Side-chain chemistry at a nanobody interface with the opus reverse transcriptase domain

A surface that mixes aromatic and aliphatic side chains with charged ones poses a double problem: a binder must cover the nonpolar groups without leaving the polar ones stripped of water and unpartnered. The site studied here, on the reverse transcriptase domain of the Pol polyprotein from the Drosophila melanogaster transposon opus, was of this kind, with tyrosine, tryptophan, phenylalanine and leucines lying among acidic and basic residues.

The target sequence was: LQDGIIRPSNSPYNSPIWIVPKKPKPNGEKQYRMVVDFKRLNTVTIPDTYPIPDINATLASLGNAKYFTTLDLTSGFHQIHMKESDIPKTAFSTLNGKYEFLRLPFGLKNAPAIFQRMIDDILREHIGKVCYVYIDDIIVFSEDYDTHWKNLRLVLASLSKANLQVNLEKSHFLDTQVEFLGYIV

The starting nanobody sequence was: EVQLVESGGGVVQPGGSLRLSCAASGSISIIDVLYWYRQAAGIERELIATILKSDTTLYVDSVKGRFTISRDNSENTMYLQMNSLRAEDTGLYYCAAKRVVGGEKYLYWGQGTLVTVSS

Predicted complex (target, then binder):
């Protein structure tokens, strides 16, 4: 409610919730998150066929790059506003009431494709030249140091203009070897 | 080759403010990435804020809006302004620097400055 991600709902739709453990805070305090189960909604959703890049082709395209920055936009789904007509479809119930999503939730069938389309539009001038995008993972690559700073500045400026925020904990700046999508490059 | 010295830690009440400094032995302008980490007792060191050579700043959610990272190249010093301090902010605060030279990366650490938030 406070972050503008959800609102109270009178929708006829309902999806169940689960409480899932997160990694404990550094002080040992246990953490939990709510996960909405959209399985039922997903069975009636028309698939979005927007292409998500093939990982092997992406890795091969990194070529002779020597400098890398990986950026993570994990909270980026919640930065995307739901289409107004779709908001009631995301309704879910808790012990404290019924709510619906104002921002793109995790677990929707088309969320990866929607996110990929948005990021591709934002970074269109840079994809294939200075970065590659796989859903919420971005790799900025360069053959030399000065070019890397120029490329990184271009990508970060584009993300900032679009009001997209980078997850600092999961991002890695100015490395000479990186793990991207489970591969070491 | 780069030495980092933190200062400005101390004891402060909840809701209070502190400004930490990280002085570098050489020119801070050649450092590619500057970091602040913190470590509470019995917990792993955690990254909390970063400032890039381009002056882009990034924060973890737990400090966003309360902490501000900055640097002053003429003083060779990075700062962390900490406002609205909470008991969970208590810990040893480290600065770190990453420099990439000749295709090799180097990471330098300070020795830490203690921040205690207690009533």
């Amino acid at each position: 409610l406070q972050d503008g991600i959800i609102r109270p709902s009178n929708s006829p739709y309902n999806s169940p919730i689960w409480i899932v453990p997160k990694k404990p805070k550094p002080n040992g305090e246990k953490q939990y998150r709510m996960v909405v189960d959209f399985k039922r909604l997903n069975t009636v959703t028309i698939p979005d066929t927007y292409p998500i890049p093939d990982i092997n082709a992406t890795l091969a395209s990194l070529g002779n790059a020597k400098y890398f920055t990986t950026l993570d936009l994990t909270s980026g789904f919640h930065q995307i506003h739901m289409k107004e007509s779709d908001i009631p479809k995301t309704a879910f119930s808790t012990l404290n009431g019924k709510y619906e999503f104002l921002r793109l939730p995790f677990g929707l069938k088309n969320a990866p494709a929607i996110f990929q389309r948005m990021i591709d539009d934002i970074l269109r001038e840079h994809i294939g030249k200075v970065c590659y995008v796989y859903i919420d993972d971005i790799i900025v690559f360069s053959e030399d140091y000065d070019t890397h700073w120029k490329n990184l500045r271009l990508v970060l400026a584009s993300l900032s203009k679009a009001n997209l925020q980078v997850n600092l904990e999961k991002s890695h700046f100015l490395d000479t070897q990186v793990e991207f999508l489970g591969y070491i490059v | 080759e780069v030495q980092l010295v933190e200062s400005g830690g101390g004891v402060v009440q909840p809701g209070g403010s502190l400004r930490l400094s990280c002085a570098a032995s050489g020119s801070i302008s050649i450092i590619d990435v500057l970091y602040w980490y913190r470590q509470a007792a019995g917990i792993e060191r955690e990254l909390i804020a970063t400032i890039l050579k381009s002056d882009t700043t990034l924060y973890v959610d737990s400090v966003k809006g309360r902490f501000t990272i900055s640097r002053d190249n003429s003083e060779n010093t990075m700062y962390l302004q900490m406002n609205s301090l909470r008991a969970e902010d208590t810990g040893l605060y480290y600065c770190a620097a990453k420099r990439v030279v000749g295709g090799e990366k180097y990471l330098y650490w300070g020795q830490g400055t203690l921040v205690t938030v207690s009533s």

All structures and outcomes described here came from computational prediction rather than measurement, and real binding may differ. Residues were numbered sequentially along each chain, not by an antibody scheme. Each variant of the binder was made from, and compared with, the best design so far, termed the reference.

The mutation V101R, in CDR3, was predicted to strengthen binding. Neither valine nor arginine held a steady contact with the target in this comparison, so the contacts did not explain the gain. The variant became the reference.

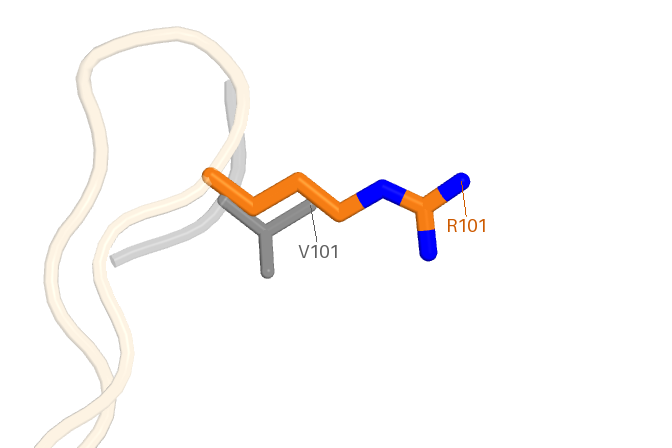
V101R is shown with the old side chain gray and the new one orange; target residues, blue in close-ups, lie too far away to be drawn. Only one of the repeated predictions is pictured each time, with dashes for its possible hydrogen bonds; the description keeps to bonds found in a majority of the models.

Under K105R, also in CDR3, predicted binding was roughly preserved. The lysine had formed a salt bridge with target D175, whereas the arginine only grazed D175 and T176. New contacts elsewhere, including a hydrogen bond from binder R101 to target Y145, may have offset that loss. The reference stood.

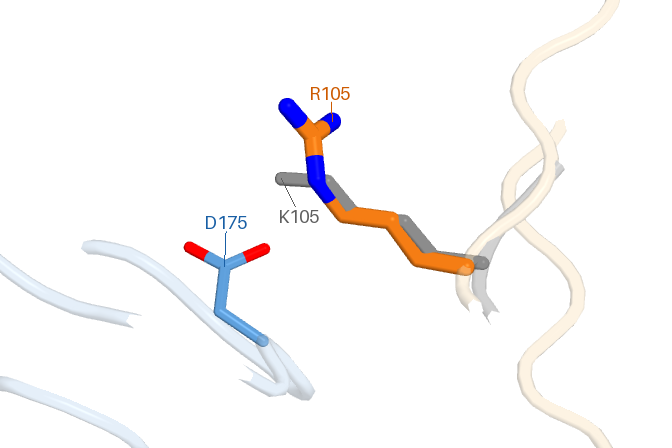
K105R is shown with target D175.

When K53V, L58G, K98M and G103Y were introduced together, the prediction was a severe impairment. In the reference, binder K53 hydrogen-bonded to target Y145, binder L58 lay against target V166, L168 and F173, and binder K98 paired with target D175. The variant could not be placed reliably on the target and was discarded, with no single mutation identifiable as the cause.

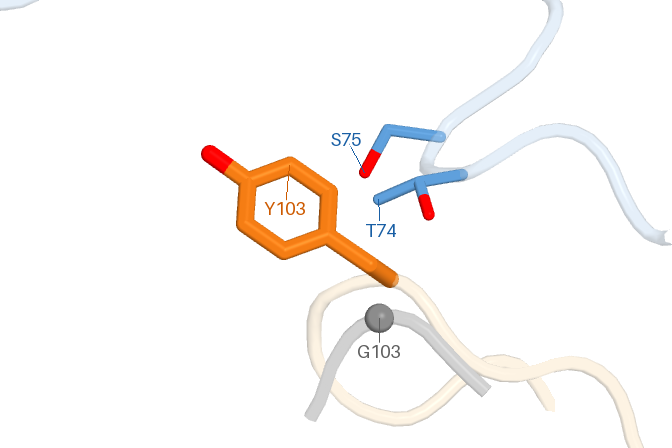
G103Y is shown with target T74 and S75, the old binder superimposed on the new pose.

K53I, in CDR2, was expected to be detrimental relative to the reference. Isoleucine kept the contact with target W149 but could not reproduce the lysine's hydrogen bond to target Y145. A bulky, wholly nonpolar side chain appeared to suit this spot poorly, and the mutation was dropped.

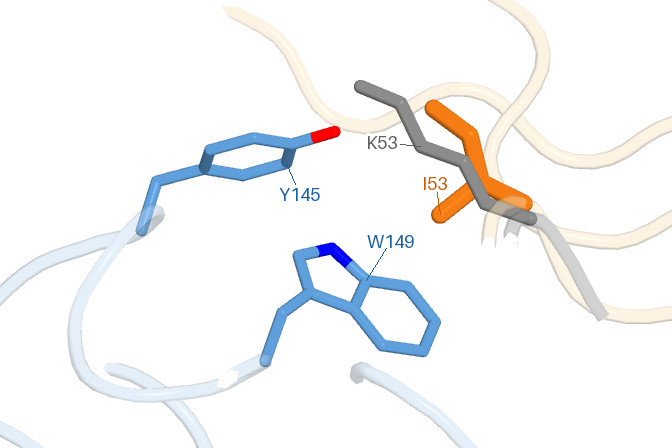
K53I is shown with target Y145 and W149.

For V33I, K53G, T56L and K105R combined, modelled affinity was slightly improved. In CDR1, I33 rested against target W149 and F173, where valine had only brushed F173. In CDR2, L56 reached the target helix at L152 and R153, and binder D55 gained a salt bridge with R153. Against this, G53 gave up the lysine's hydrogen bond, R105 had no steady partner, and some packing elsewhere was lost. Better nonpolar coverage plausibly outweighed these costs, although no mutation could be credited alone. All four were carried forward.

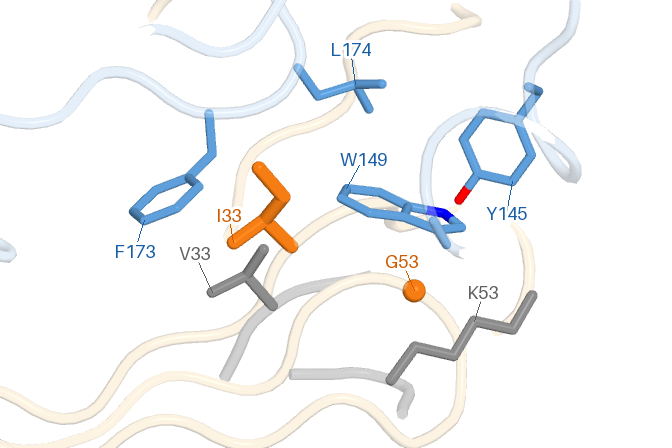
V33I and K53G are shown with target Y145, W149, F173 and L174.

The predicted outcome for L56Y, L58Y, R101V and R105E was a large loss of affinity. Both tyrosines still met the target, and Y56 even hydrogen-bonded to the backbone of target R153 and A157. However, V101 lacked the contact that R101 had by then made with target Y145, and E105 placed a negative charge near target D175. Repulsion was a plausible contributor, though it was not isolated, and the set was rejected.

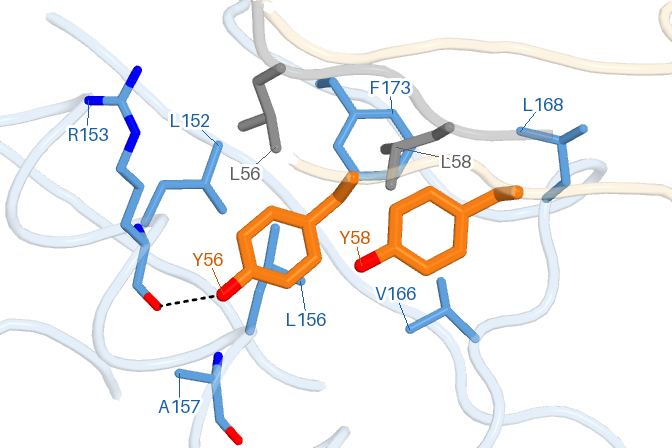
L58Y and L56Y are shown with target residues including R153, L156, L168 and F173.

The reversion R101V alone probably weakened predicted binding. It removed the packing of the long arginine side chain against target Y145, which valine was presumably too short to reach. Though uncertain, the result agreed with the earlier gain from arginine, and R101 was retained.

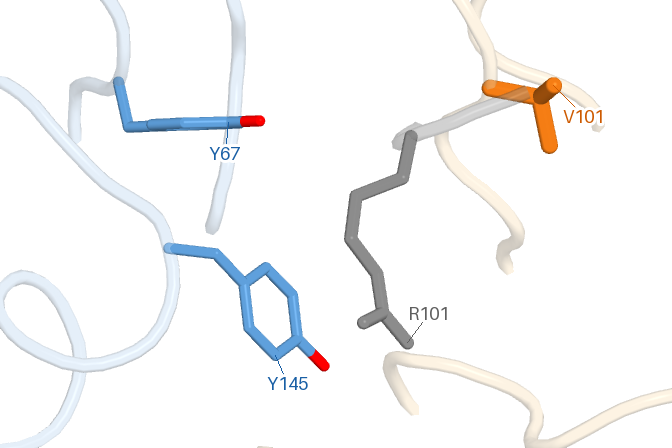
R101V is shown with target Y67 and Y145.

Under I30S, D32N, I33V and G53D, computed binding was greatly impaired. Binder N32 kept the hydrogen bond to target Y145 and D53 added another, but V33 only skimmed the aromatic residues that isoleucine had covered. The salt bridge from binder D55 to target R153 also disappeared. The added polar contact seemingly could not compensate, and the reference was unchanged.

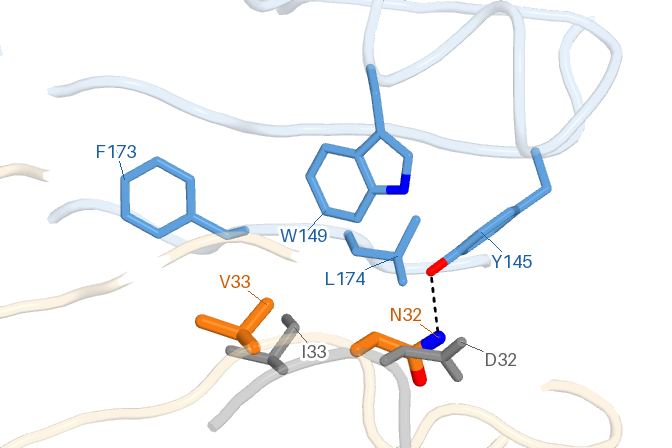
D32N and I33V are shown with target Y145, W149, F173 and L174.

When K98H was introduced in CDR3, the prediction was essentially no change. Histidine lost both the salt bridge with target D175 and the hydrogen bond to the backbone of target F173, suggesting that the lysine brought little net benefit despite these contacts. The mutation was not adopted.

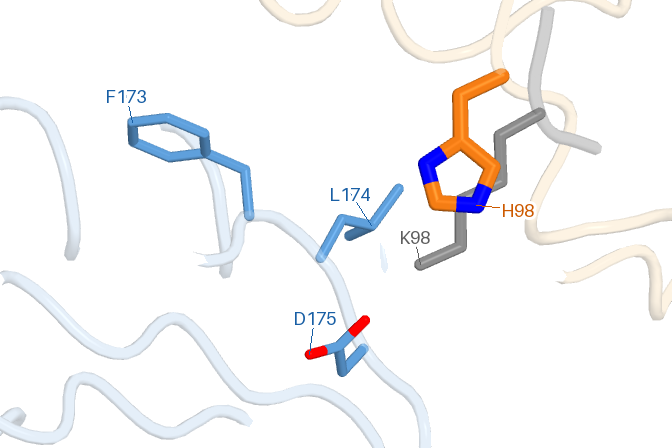
K98H is shown with target F173, L174 and D175.

K98E was expected to be beneficial relative to the reference. The glutamate made no steady target contact itself, but binder R105 now hydrogen-bonded to the backbone of target F173 and L174 and paired with D175. Since replacing the lysine with histidine had not helped, the negative charge may have been what mattered, perhaps by steadying the arginine beside this target strand. The variant became the reference.

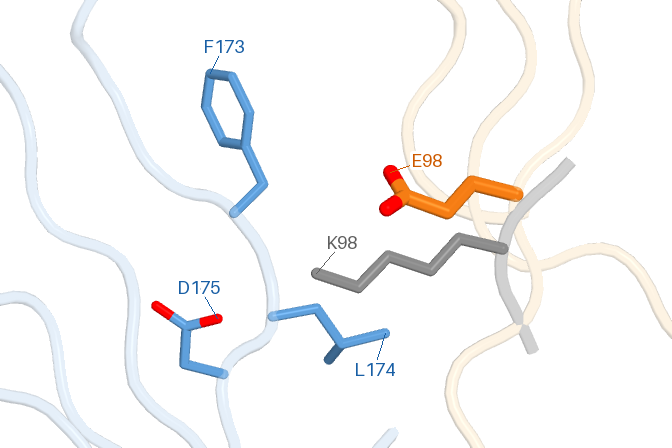
K98E is shown with target F173, L174 and D175.

For the CDR2 mutations L52V, L56E, L58I and Y59I, modelled affinity was severely compromised. The three leucines had together covered target W149, L152, L156, L168 and F173. Shortening one, charging another and altering the branching of the third may have spoiled this hydrophobic fit, but no dependable binding geometry emerged to show how. The variant was set aside.

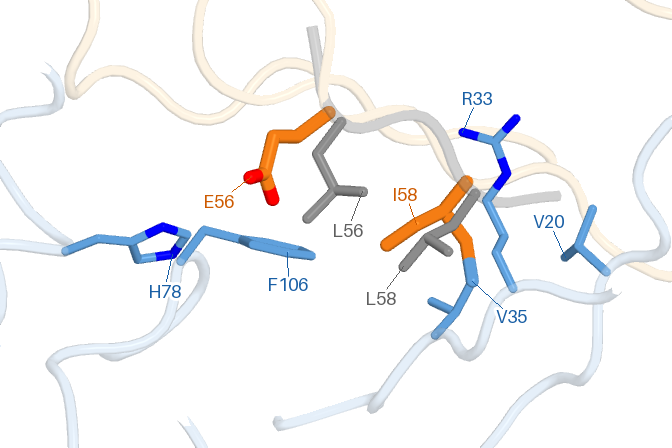
L58I and L56E are shown with target V20, R33, V35, H78 and F106, the old binder superimposed on the new pose.

G53L was predicted to reduce binding sharply. Leucine pressed against target W149, which glycine had scarcely reached, but binder I33 lost its contact with target F173 and binder D32 its contact with target L174. The added bulk may have displaced neighbouring parts of the interface. Glycine was kept.

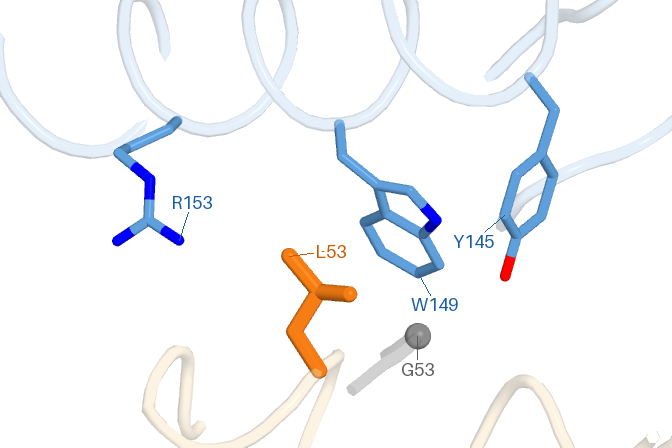
G53L is shown with target Y145, W149 and R153.

Under D32L, in CDR1, computed binding was heavily impaired. Leucine lay against target Y145 and L174 as aspartate had, but lacked its hydrogen bond to Y145, and framework L47 lost its contacts with target E169. The tyrosine therefore seemed to need a polar partner here, and D32 was retained.

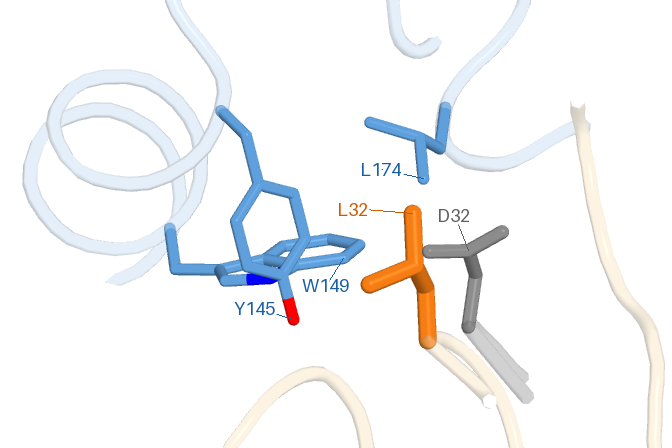
D32L is shown with target Y145, W149 and L174.

When I33V, G53R, S54D and R105K were introduced, the prediction was a marked impairment. The set shortened the side chain resting on target F173, added bulk at binder position 53 and replaced the arginine bonded to the target strand. Any of these could have contributed, but the modelled complex was too uncertain to interpret. None was carried forward.

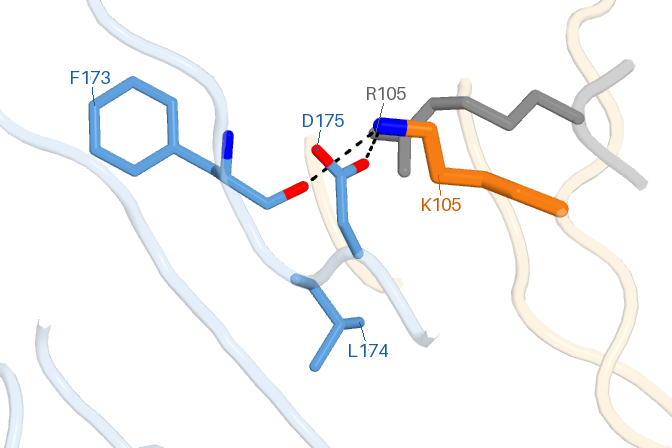
R105K is shown with target F173, L174 and D175.

Y59F, in CDR2, was expected to be about neutral relative to the reference. Either ring made only glancing contact with target L168, so the hydroxyl appeared dispensable. The reference kept its tyrosine.

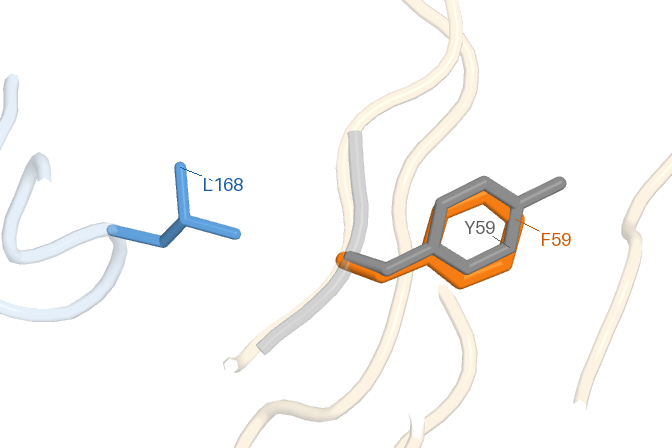
Y59F is shown with target L168.

For Y59P, modelled affinity was compromised. Proline also grazed target L168, but the adjacent binder residue L58 no longer lay against target F173. Proline restricts the backbone and lacks an amide hydrogen, so it may have distorted the segment that positions L58. The mutation was rejected.

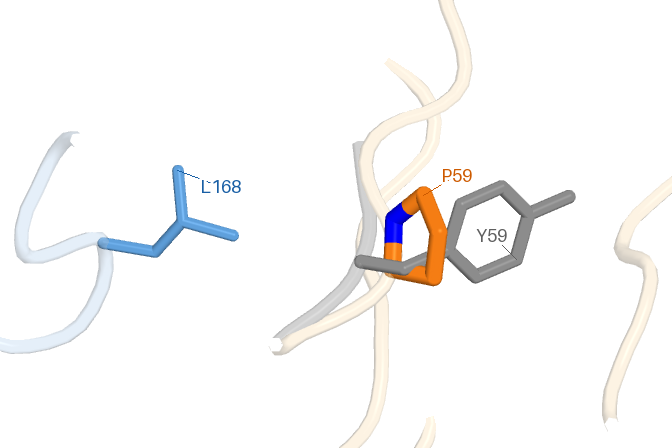
Y59P is shown with target L168.

The predicted outcome for I28L, I30G, I33V and G53D was a large loss of affinity. Binder I28 and I30 had held no steady target contacts, while I33 had covered target F173 and G53 had lain beside target Y145 and W149. Without a trustworthy placement of the variant, the cause remained open, although I33V and G53D had also appeared together in an earlier unfavourable set. The reference stood.

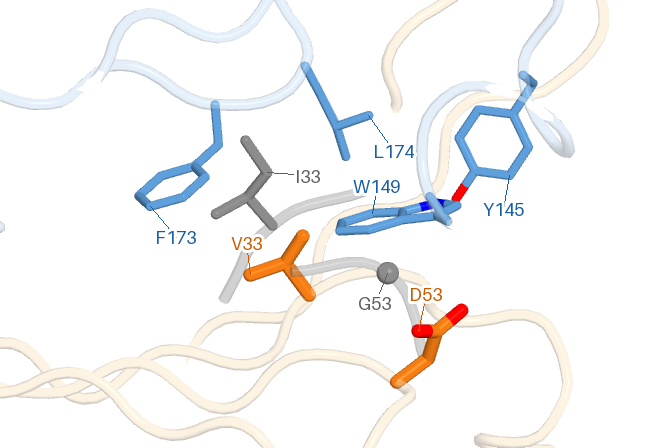
I33V and G53D are shown with target Y145, W149, F173 and L174.

The best design overall was the reference established by K98E, carrying V33I, K53G, T56L, K98E, V101R and K105R. It was predicted to bind far better than the starting nanobody, with moderate confidence in the modelled interface.

Its sequence was: EVQLVESGGGVVQPGGSLRLSCAASGSISIIDILYWYRQAAGIERELIATILGSDLTLYVDSVKGRFTISRDNSENTMYLQMNSLRAEDTGLYYCAAERVRGGERYLYWGQGTLVTVSS

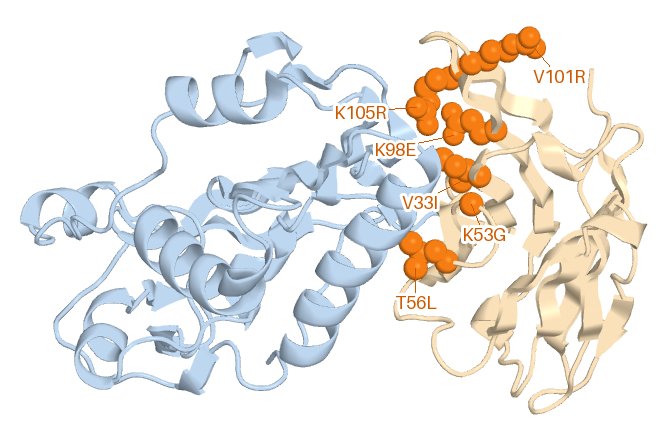
The whole final complex is shown with the target pale blue, the binder pale orange and the side chains that differ from the start as orange spheres.

The predictions favoured an aliphatic core with specific polar partners around it. Binder I33 and L52 covered target F173, with L52 also meeting W149, while binder L56 and L58 spread over target L152, L156 and L168. Binder L47 and V100 extended this coverage at target L168 and L174, respectively. The favoured polar groups were a hydrogen-bonding side chain at position 32 for target Y145, aspartate at 55 for target R153, and arginine at 105 for the target strand from F173 to D175. Glutamate at 98 and arginine at 101 were also preferred, although neither held a steady target contact in the final model.

The predictions disfavoured bulky aliphatic side chains at binder position 53, leucine in place of D32, and proline at 59. Less directly, since these changes came only in combinations, they also argued against replacing the CDR2 leucines, shortening I33, or placing an acidic residue at 105 beside target D175.